# Minibinder variants against a Bacillota prophage protein

Target, a prophage protein from Bacillota: MLKVNGVVIATPKTFKVTISDLDGESNRNAKGELIRDRIAVKRKLECEWPPLTMAEISAILQAVKDIYFQVEYPDPMEGTMVTKTFYVGDRTSPMYRNNNGNILWEGLSMNFIEK

Starting binder: DPELSEDELIKVFEKLMRLMMGEPKTENAKKSIEAALKILKRQAKTNPKIREMYEIMKKMYKSLFQ

Structure prediction before any mutation:
Amino acid sequence: MLKVNGVVIATPKTFKVTISDLDGESNRNAKGELIRDRIAVKRKLECEWPPLTMAEISAILQAVKDIYFQVEYPDPMEGTMVTKTFYVGDRTSPMYRNNNGNILWEGLSMNFIEK
Amino acid sequence: DPELSEDELIKVFEKLMRLMMGEPKTENAKKSIEAALKILKRQAKTNPKIREMYEIMKKMYKSLFQ
């Protein structure tokens, strides 16, 4: 279950957390031990949605309308639900489908990148 | 004021969605969205499903672009 700024949005069919280390230059000390200059540890949340109704996709887009927003999600590194600040990186525009008179939006995906 | 084909309506909705998702929120994007909403408003007069979708799109536009 994902919350954006405290609001539950439609559940992705695929949800992946990527954890990336951002390091500076690595050096070895006089003993040959690796010394890493850790700059940051960043999360990327990769979300793909099932076909969405107009109301569902509207709620997602409105929830992430600001440049930065908070996301509550299950974090594998922390082993618990956490809240962090993200922005939208890569995204796909979904395709319109007419399913027996019902309009659905298929193929929405978004990457949330930690601030 | 001709009625749009289903294919033409699909193109209007997809264009609206691309514009709503696009960055940056330029004046050209606003003008394009407003033009597409006018088209949908006309079609909504005779089609309740289009009216429902139009109202949601209009609300989304106001929320995203103010």
């Amino acid at each position: 279950m994902l919350k954006v700024n405290g609001v539950v949005i439609a559940t992705p069919k695929t949800f992946k957390v990527t954890i990336s280390d951002l390091d500076g230059e690595s050096n070895r000390n006089a003993k040959g031990e690796l010394i890493r200059d850790r700059i940051a540890v960043k999360r990327k949340l990769e979300c793909e949605w099932p076909p969405l109704t107009m109301a569902e996709i509207s709620a997602i887009l409105q929830a992430v309308k600001d440049i930065y927003f908070q996301v509550e999600y299950p974090d594998p590194m922390e082993g618990t639900m956490v809240t962090k600040t993200f922005y939208v990186g890569d995204r796909t525009s979904p395709m319109y489908r007419n399913n027996n008179g019902n309009i659905l939006w298929e193929g929405l995906s978004m990457n949330f990148i930690e601030k | 004021d001709p009625e749009l084909s289903e294919d033409e309506l699909i193109k209007v909705f997809e264009k609206l969605m691309r514009l709503m998702m696009g960055e940056p929120k330029t004046e050209n994007a606003k003008k394009s969205i407003e033009a597409a909403l006018k088209i949908l408003k006309r079609q909504a007069k005779t089609n309740p499903k289009i009216r429902e979708m139009y109202e949601i799109m209009k609300k989304m536009y106001k929320s995203l672009f103010q």

All structures and binding effects here were computed rather than measured, and they may be mistaken.

## Helices 1 and 3 and the loop after helix 1

Variant 1, E14M, underperformed the starting design in silico. In binder helix 1, Glu14 had rested against target Tyr96 and hydrogen-bonded to its backbone. A methionine side chain cannot replace that bond, which may be why the binder could no longer be placed reliably.

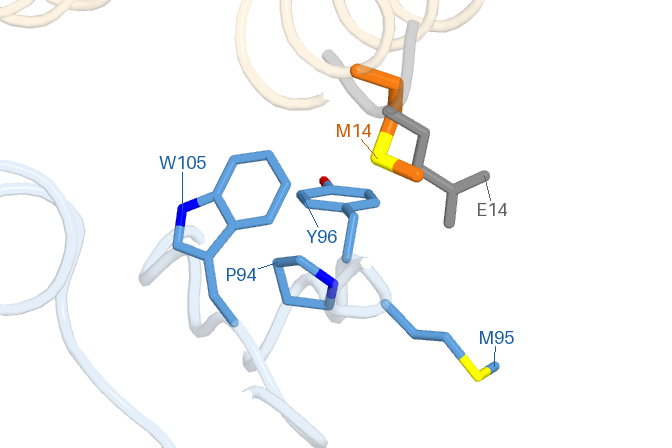
E14M, with the old side chain gray, the new one orange, and target Pro94, Met95, Tyr96 and Trp105 blue. Here and below, any dashes link polar atoms that lie close in one sampled model; a bond that most other predictions lack is treated as absent in the text.

Variant 2 combined E14R, M21K, M53K and M57R and came out behind the start in the prediction. The three methionines had covered largely nonpolar surface, including target Met54, Leu61, Ile103 and Trp105. Burying charges there was probably costly, though no dependable complex emerged and Glu14 was lost too.

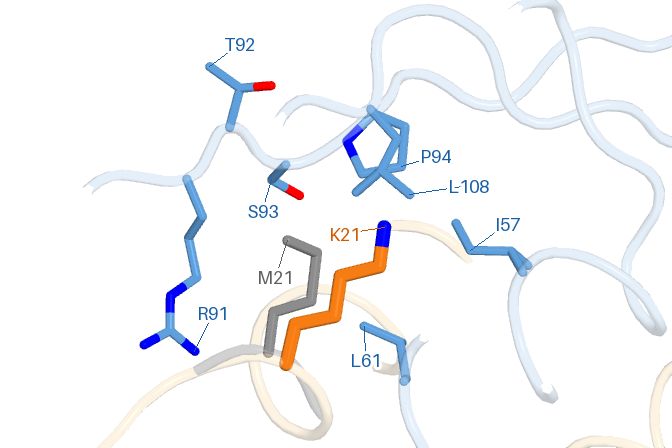
M21K, laid onto the earlier design's pose, near target Leu61, Arg91 and Leu108.

With E23D and L64F, variant 3 computed about level with the start. Phe64 in binder helix 3 reached target Leu61 and Gln62 as well as Lys65, while loop residue 23 lost its faint contact with target Arg91. The wider coverage brought no net gain.

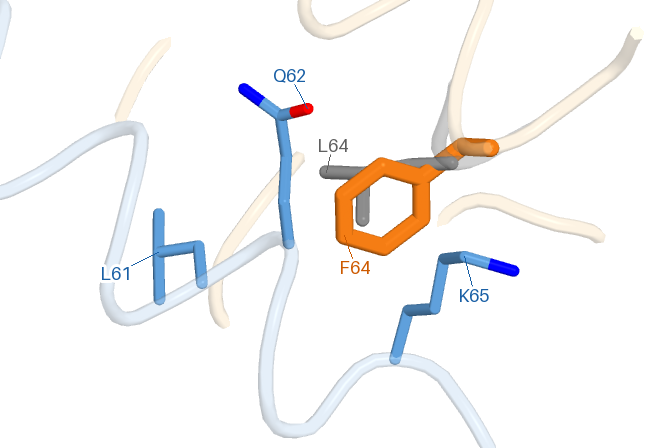
L64F beside target Leu61, Gln62 and Lys65.

Variant 4 carried I10V, F13V, E23R and L64P, and the calculation was essentially indifferent, so the start was retained. Both valines kept their predecessors' partners, but Pro64 let go of target Lys65. Binder Arg23 hydrogen-bonded to the backbone of target Val88, a gain perhaps offset by repulsion from target Arg91.

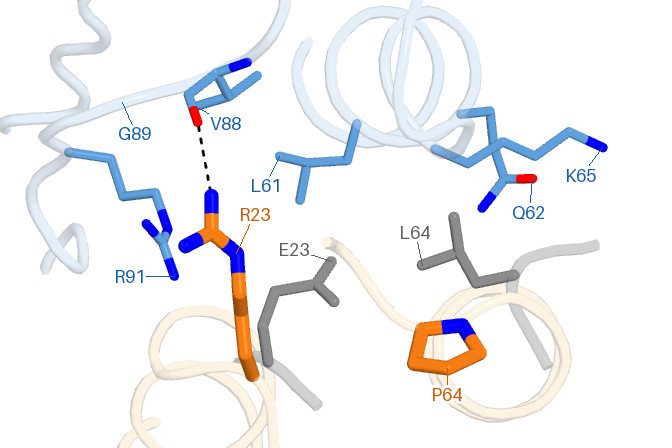
E23R and L64P with target Lys65, Val88 and Arg91.

## Helix 1 over target Leu61, Pro94 and Trp105

Variant 5, M17I with M21L, outperformed the start by a wide margin in silico. Binder Ile17 still met target Ile57, Pro94 and Trp105, and binder Leu21 kept most of the old partners and its backbone hydrogen bond to target Arg91. Binder Ile10 gained target Ile103 and Trp105. Branched side chains, less flexible than methionine, may have seated the helix better. Both changes were carried forward.

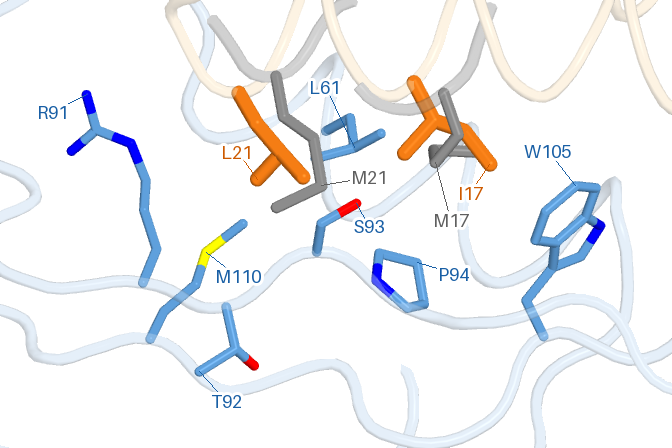
M21L and M17I among target Leu61, Arg91, Pro94 and Trp105.

E14D and M60Q, in variant 6, were strongly disfavored by the calculation relative to variant 5. The shorter Asp14 hydrogen-bonded to target Trp105, while Gln60 only grazed target Leu61, where Met60 had been seated. Reduced nonpolar cover was a plausible cost, but neither change was tested alone.

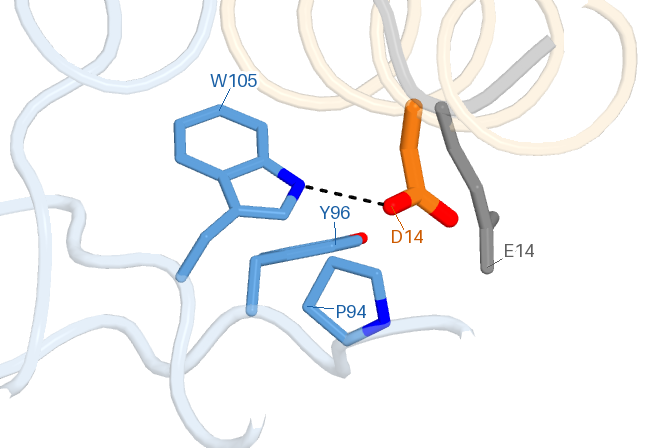
E14D near target Pro94, Tyr96 and Trp105.

Variant 7, I17M with K58L, fell far behind the best design so far in the prediction. Met17 kept the same partners, but binder Ile10 lost target Ile103 and Trp105, and binder Phe13 lost target Met54. Since binder position 58 had no stable target contact either way, the return to methionine was the likelier cause.

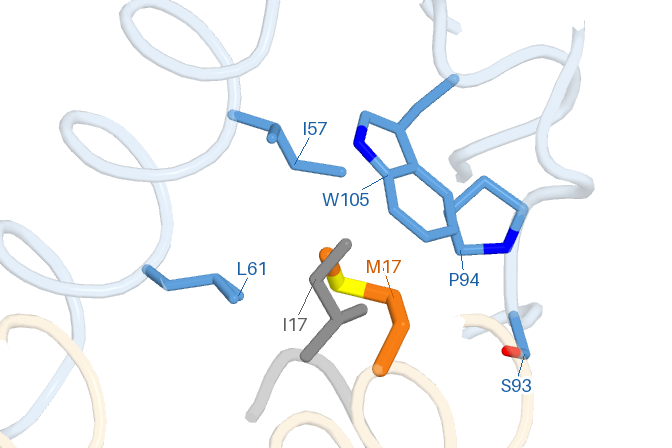
I17M with target Ile57, Pro94 and Trp105.

Variant 8 introduced E6D, E14W, I17S and L21Y and greatly underperformed variant 5 in silico. Its placement was uncertain. Serine may have left the nonpolar patch at target Ile57 and Trp105 underfilled, and tyrosine may have crowded the site that held binder Leu21.

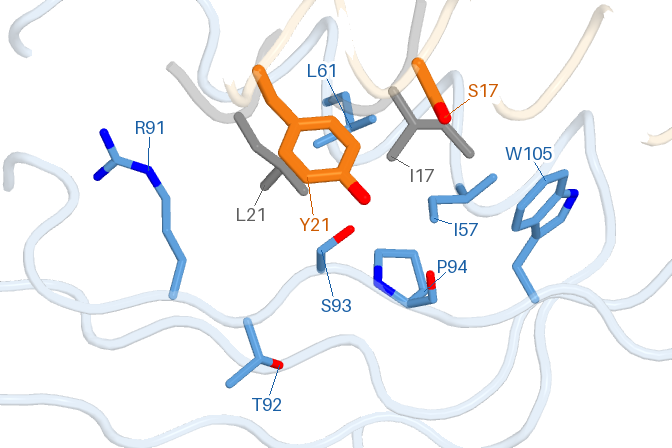
L21Y and I17S, laid onto the earlier design's pose, near target Ile57, Leu61, Arg91 and Trp105.

## Along the target helix from Met54 to Gln62

For variant 9, with E6F, G22D, I56T and M60Y, the prediction came out far behind the best design so far. Binder Asp22 formed a salt bridge with target Arg91, and binder Phe6 and Tyr60 added contact, whereas Thr56 lost target Ala55. Giving up a flexible loop glycine might have hurt, but the contacts did not explain so large a drop.

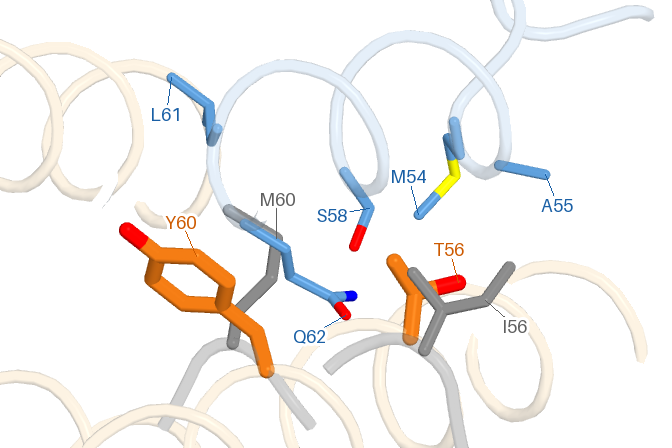
M60Y and I56T along target Met54, Ala55, Leu61 and Gln62.

Variant 10, M20F alone, was favored over variant 5 by the calculation and was kept. Like the methionine, Phe20 near the end of helix 1 only brushed target Leu61. The backbone of binder Gly22 gained a hydrogen bond to target Arg91, suggesting an indirect effect on how the helix end sat.

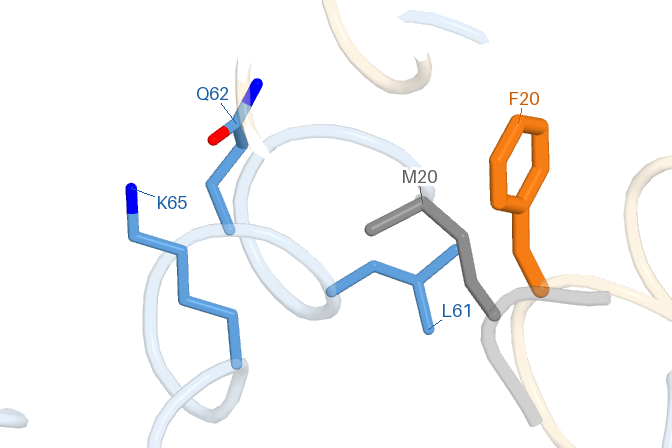
M20F near target Leu61, Gln62 and Lys65.

F13V, variant 11, roughly tied with variant 10 in silico and was not adopted. Valine still reached target Met54 and Trp105, so an aromatic ring appeared unnecessary at this helix 1 position.

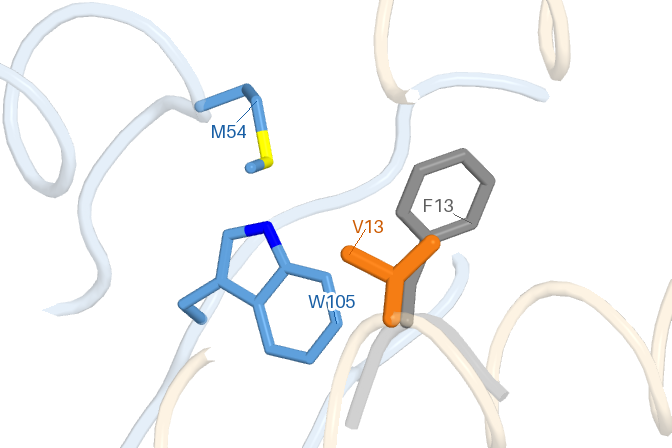
F13V against target Met54 and Trp105.

## Helix 1 along target Arg91 to Tyr96

Variant 12, L21A, came out far behind the best design so far in the prediction. Alanine kept the backbone hydrogen bond to target Arg91 and contact with target Leu61, but no longer lay against target Arg91, Ser93 and Leu108. This isolated change suggested that leucine's value lay in filling the site.

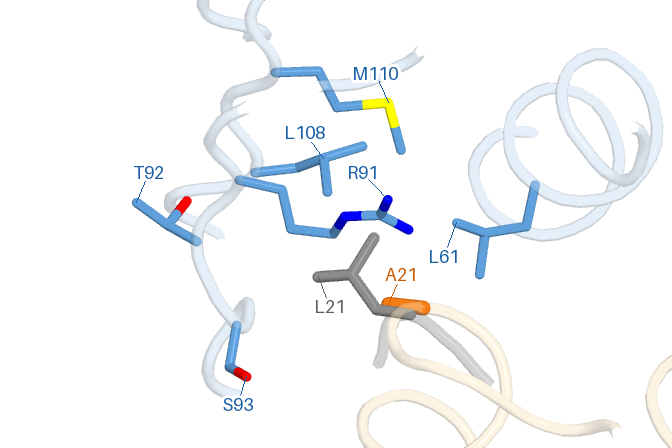
L21A among target Leu61, Arg91, Ser93 and Leu108.

Variant 13 paired L21A with I56V and also underperformed variant 10 heavily in silico. This time no trustworthy arrangement was found. Shortening binder Ile56, which had covered target Met54 and Ala55, may have compounded the loss of leucine.

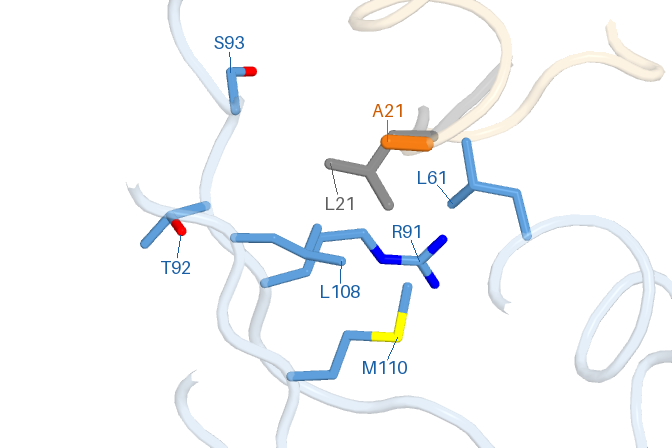
L21A with target Leu61, Arg91, Leu108 and Met110.

E14M and I56V together, variant 14, were sharply disfavored by the calculation against the best design so far. Binder Glu14 had lain against target Met95 and Trp105, and the new contacts could not be assigned with confidence. E14M alone had caused the same uncertainty, making it a likely contributor.

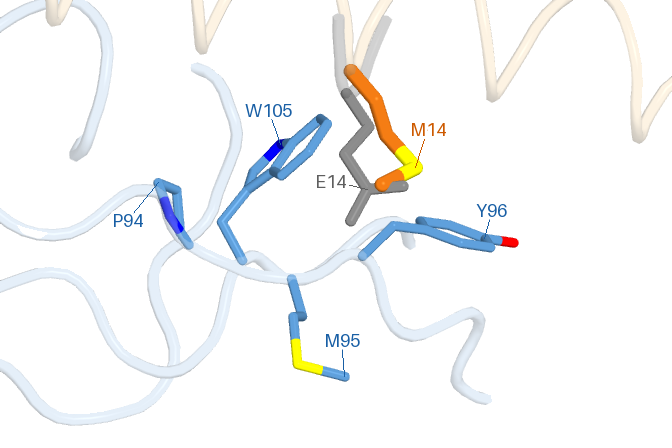
E14M beside target Met95, Tyr96 and Trp105.

## Binder position 10 at target Tyr96 and Ile103

Variant 15, I10F with K31R, outperformed variant 10 in silico, and both changes were kept. Phe10 met the same target residues, Tyr96 and Ile103, while binder Asp7 and Glu14 gained hydrogen bonds to that tyrosine, the latter to its backbone. Arg31 in helix 2 made no lasting target contact, so the ring's broader nonpolar face was a plausible but unproven cause.

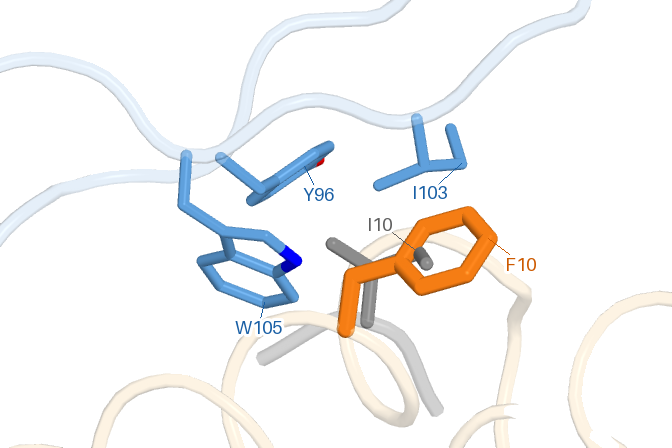
I10F with target Tyr96, Ile103 and Trp105.

Variant 16, F10K with L64K, landed far behind variant 15 in the prediction. Binder Lys10 stayed on target Tyr96 but lost target Ile103, and binder Lys64 scarcely reached target Lys65. Charge probably suited neither the nonpolar patch nor a position facing another lysine.

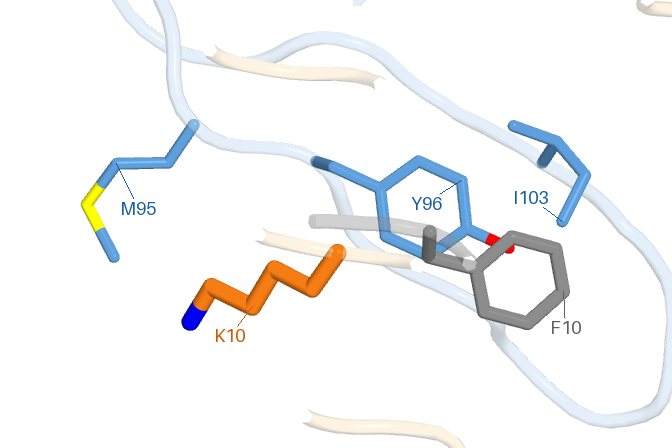
F10K near target Met95, Tyr96 and Ile103.

Variant 17 combined F10A, E14N, L21M and K59S, and the calculation strongly disfavored it against the best design so far. Ala10 fell short of target Ile103, and binder Gly22 lost its hydrogen bond to target Arg91. Met21 kept leucine's partners and Asn14 still bonded to the backbone of target Tyr96. Lost bulk at position 10 may have contributed.

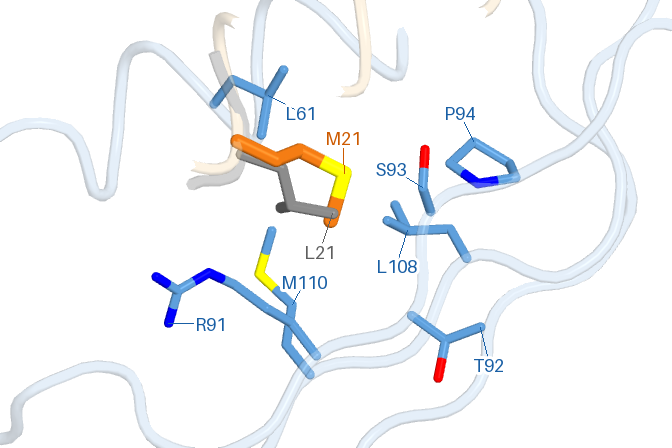
L21M among target Leu61, Arg91, Ser93 and Leu108.

With F10Y, E14D, I56V and L64V, variant 18 underperformed variant 15 by a large margin in silico. Tyr10 preserved phenylalanine's contacts, but Asp14 lost the bond to the backbone of target Tyr96, Val56 lost target Ala55, and Val64 only skimmed target Lys65. The shortened side chains seemed to lack the necessary reach.

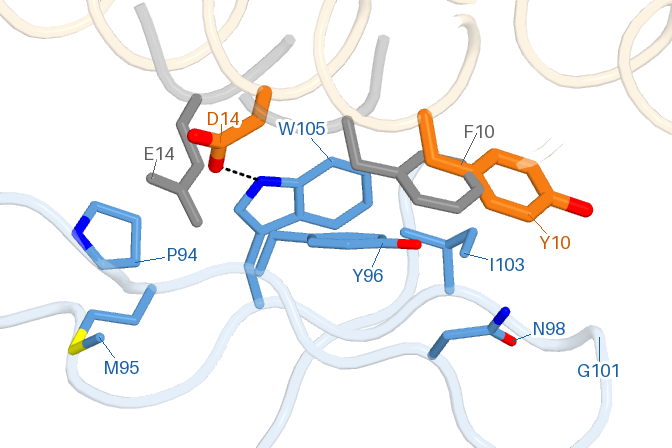
E14D and F10Y with target Met95, Tyr96, Ile103 and Trp105.

Variant 19 carried F10I, K15L, I33L and K59P and came out ahead of variant 15 in the prediction. Ile10 added target Trp105, and the backbone of Pro59 in helix 3 accepted a hydrogen bond from target Gln62, which Lys59 had hardly met. Binder Phe13, Ile17 and Phe20 gained contacts along the target helix, although Glu14 lost its bond to target Tyr96. Leu15 and Leu33 had no stable target contacts. The helices may have resettled, but no single change could be credited. All four were kept.

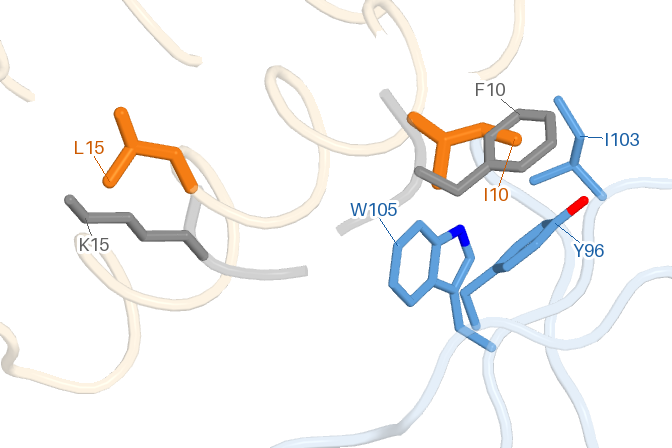
F10I and K15L with target Tyr96, Ile103 and Trp105.

## The whole interface

Variant 19 was the best design overall, far ahead of the start in the prediction and with a confidently modelled interface. It carried K15L, M17I, M20F, M21L, K31R, I33L and K59P.

Final binder: DPELSEDELIKVFELLIRLFLGEPKTENAKRSLEAALKILKRQAKTNPKIREMYEIMKPMYKSLFQ

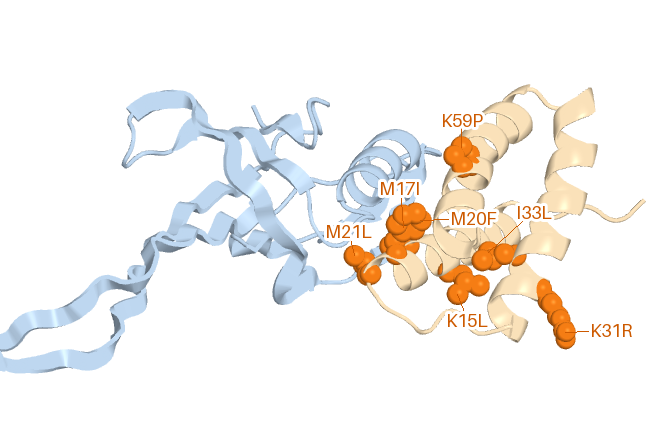
The final complex, with the target pale blue, the binder pale orange and side chains that differ from the start as orange spheres.

The predictions favored a nonpolar face on binder helix 1, with Leu21 filling the site at target Leu61, Arg91, Ser93 and Leu108, and Ile17 over target Ile57, Pro94 and Trp105. Position 10 did best with isoleucine or phenylalanine spanning target Tyr96 and Ile103. Position 13 accepted phenylalanine or valine, and position 20 preferred phenylalanine to methionine. Glu14 was the polar exception: every variant replacing it fell behind, although only methionine was tested alone.

On binder helix 3, the favored designs kept Met53, Ile56 and Met57 around target Met54, and Met60 farther along the target helix. Binder Pro59 and Ser63 supplied hydrogen bonds to target Gln62 in the final model, while position 64 appeared more permissive.

The calculations argued most directly against shrinking Leu21 to alanine or replacing Glu14 with methionine. Less certainly, because the changes came in groups, they disfavored charges on the nonpolar face, methionine or serine at position 17, and shorter side chains at position 56. An added salt bridge or hydrogen bond did not guarantee better predicted binding.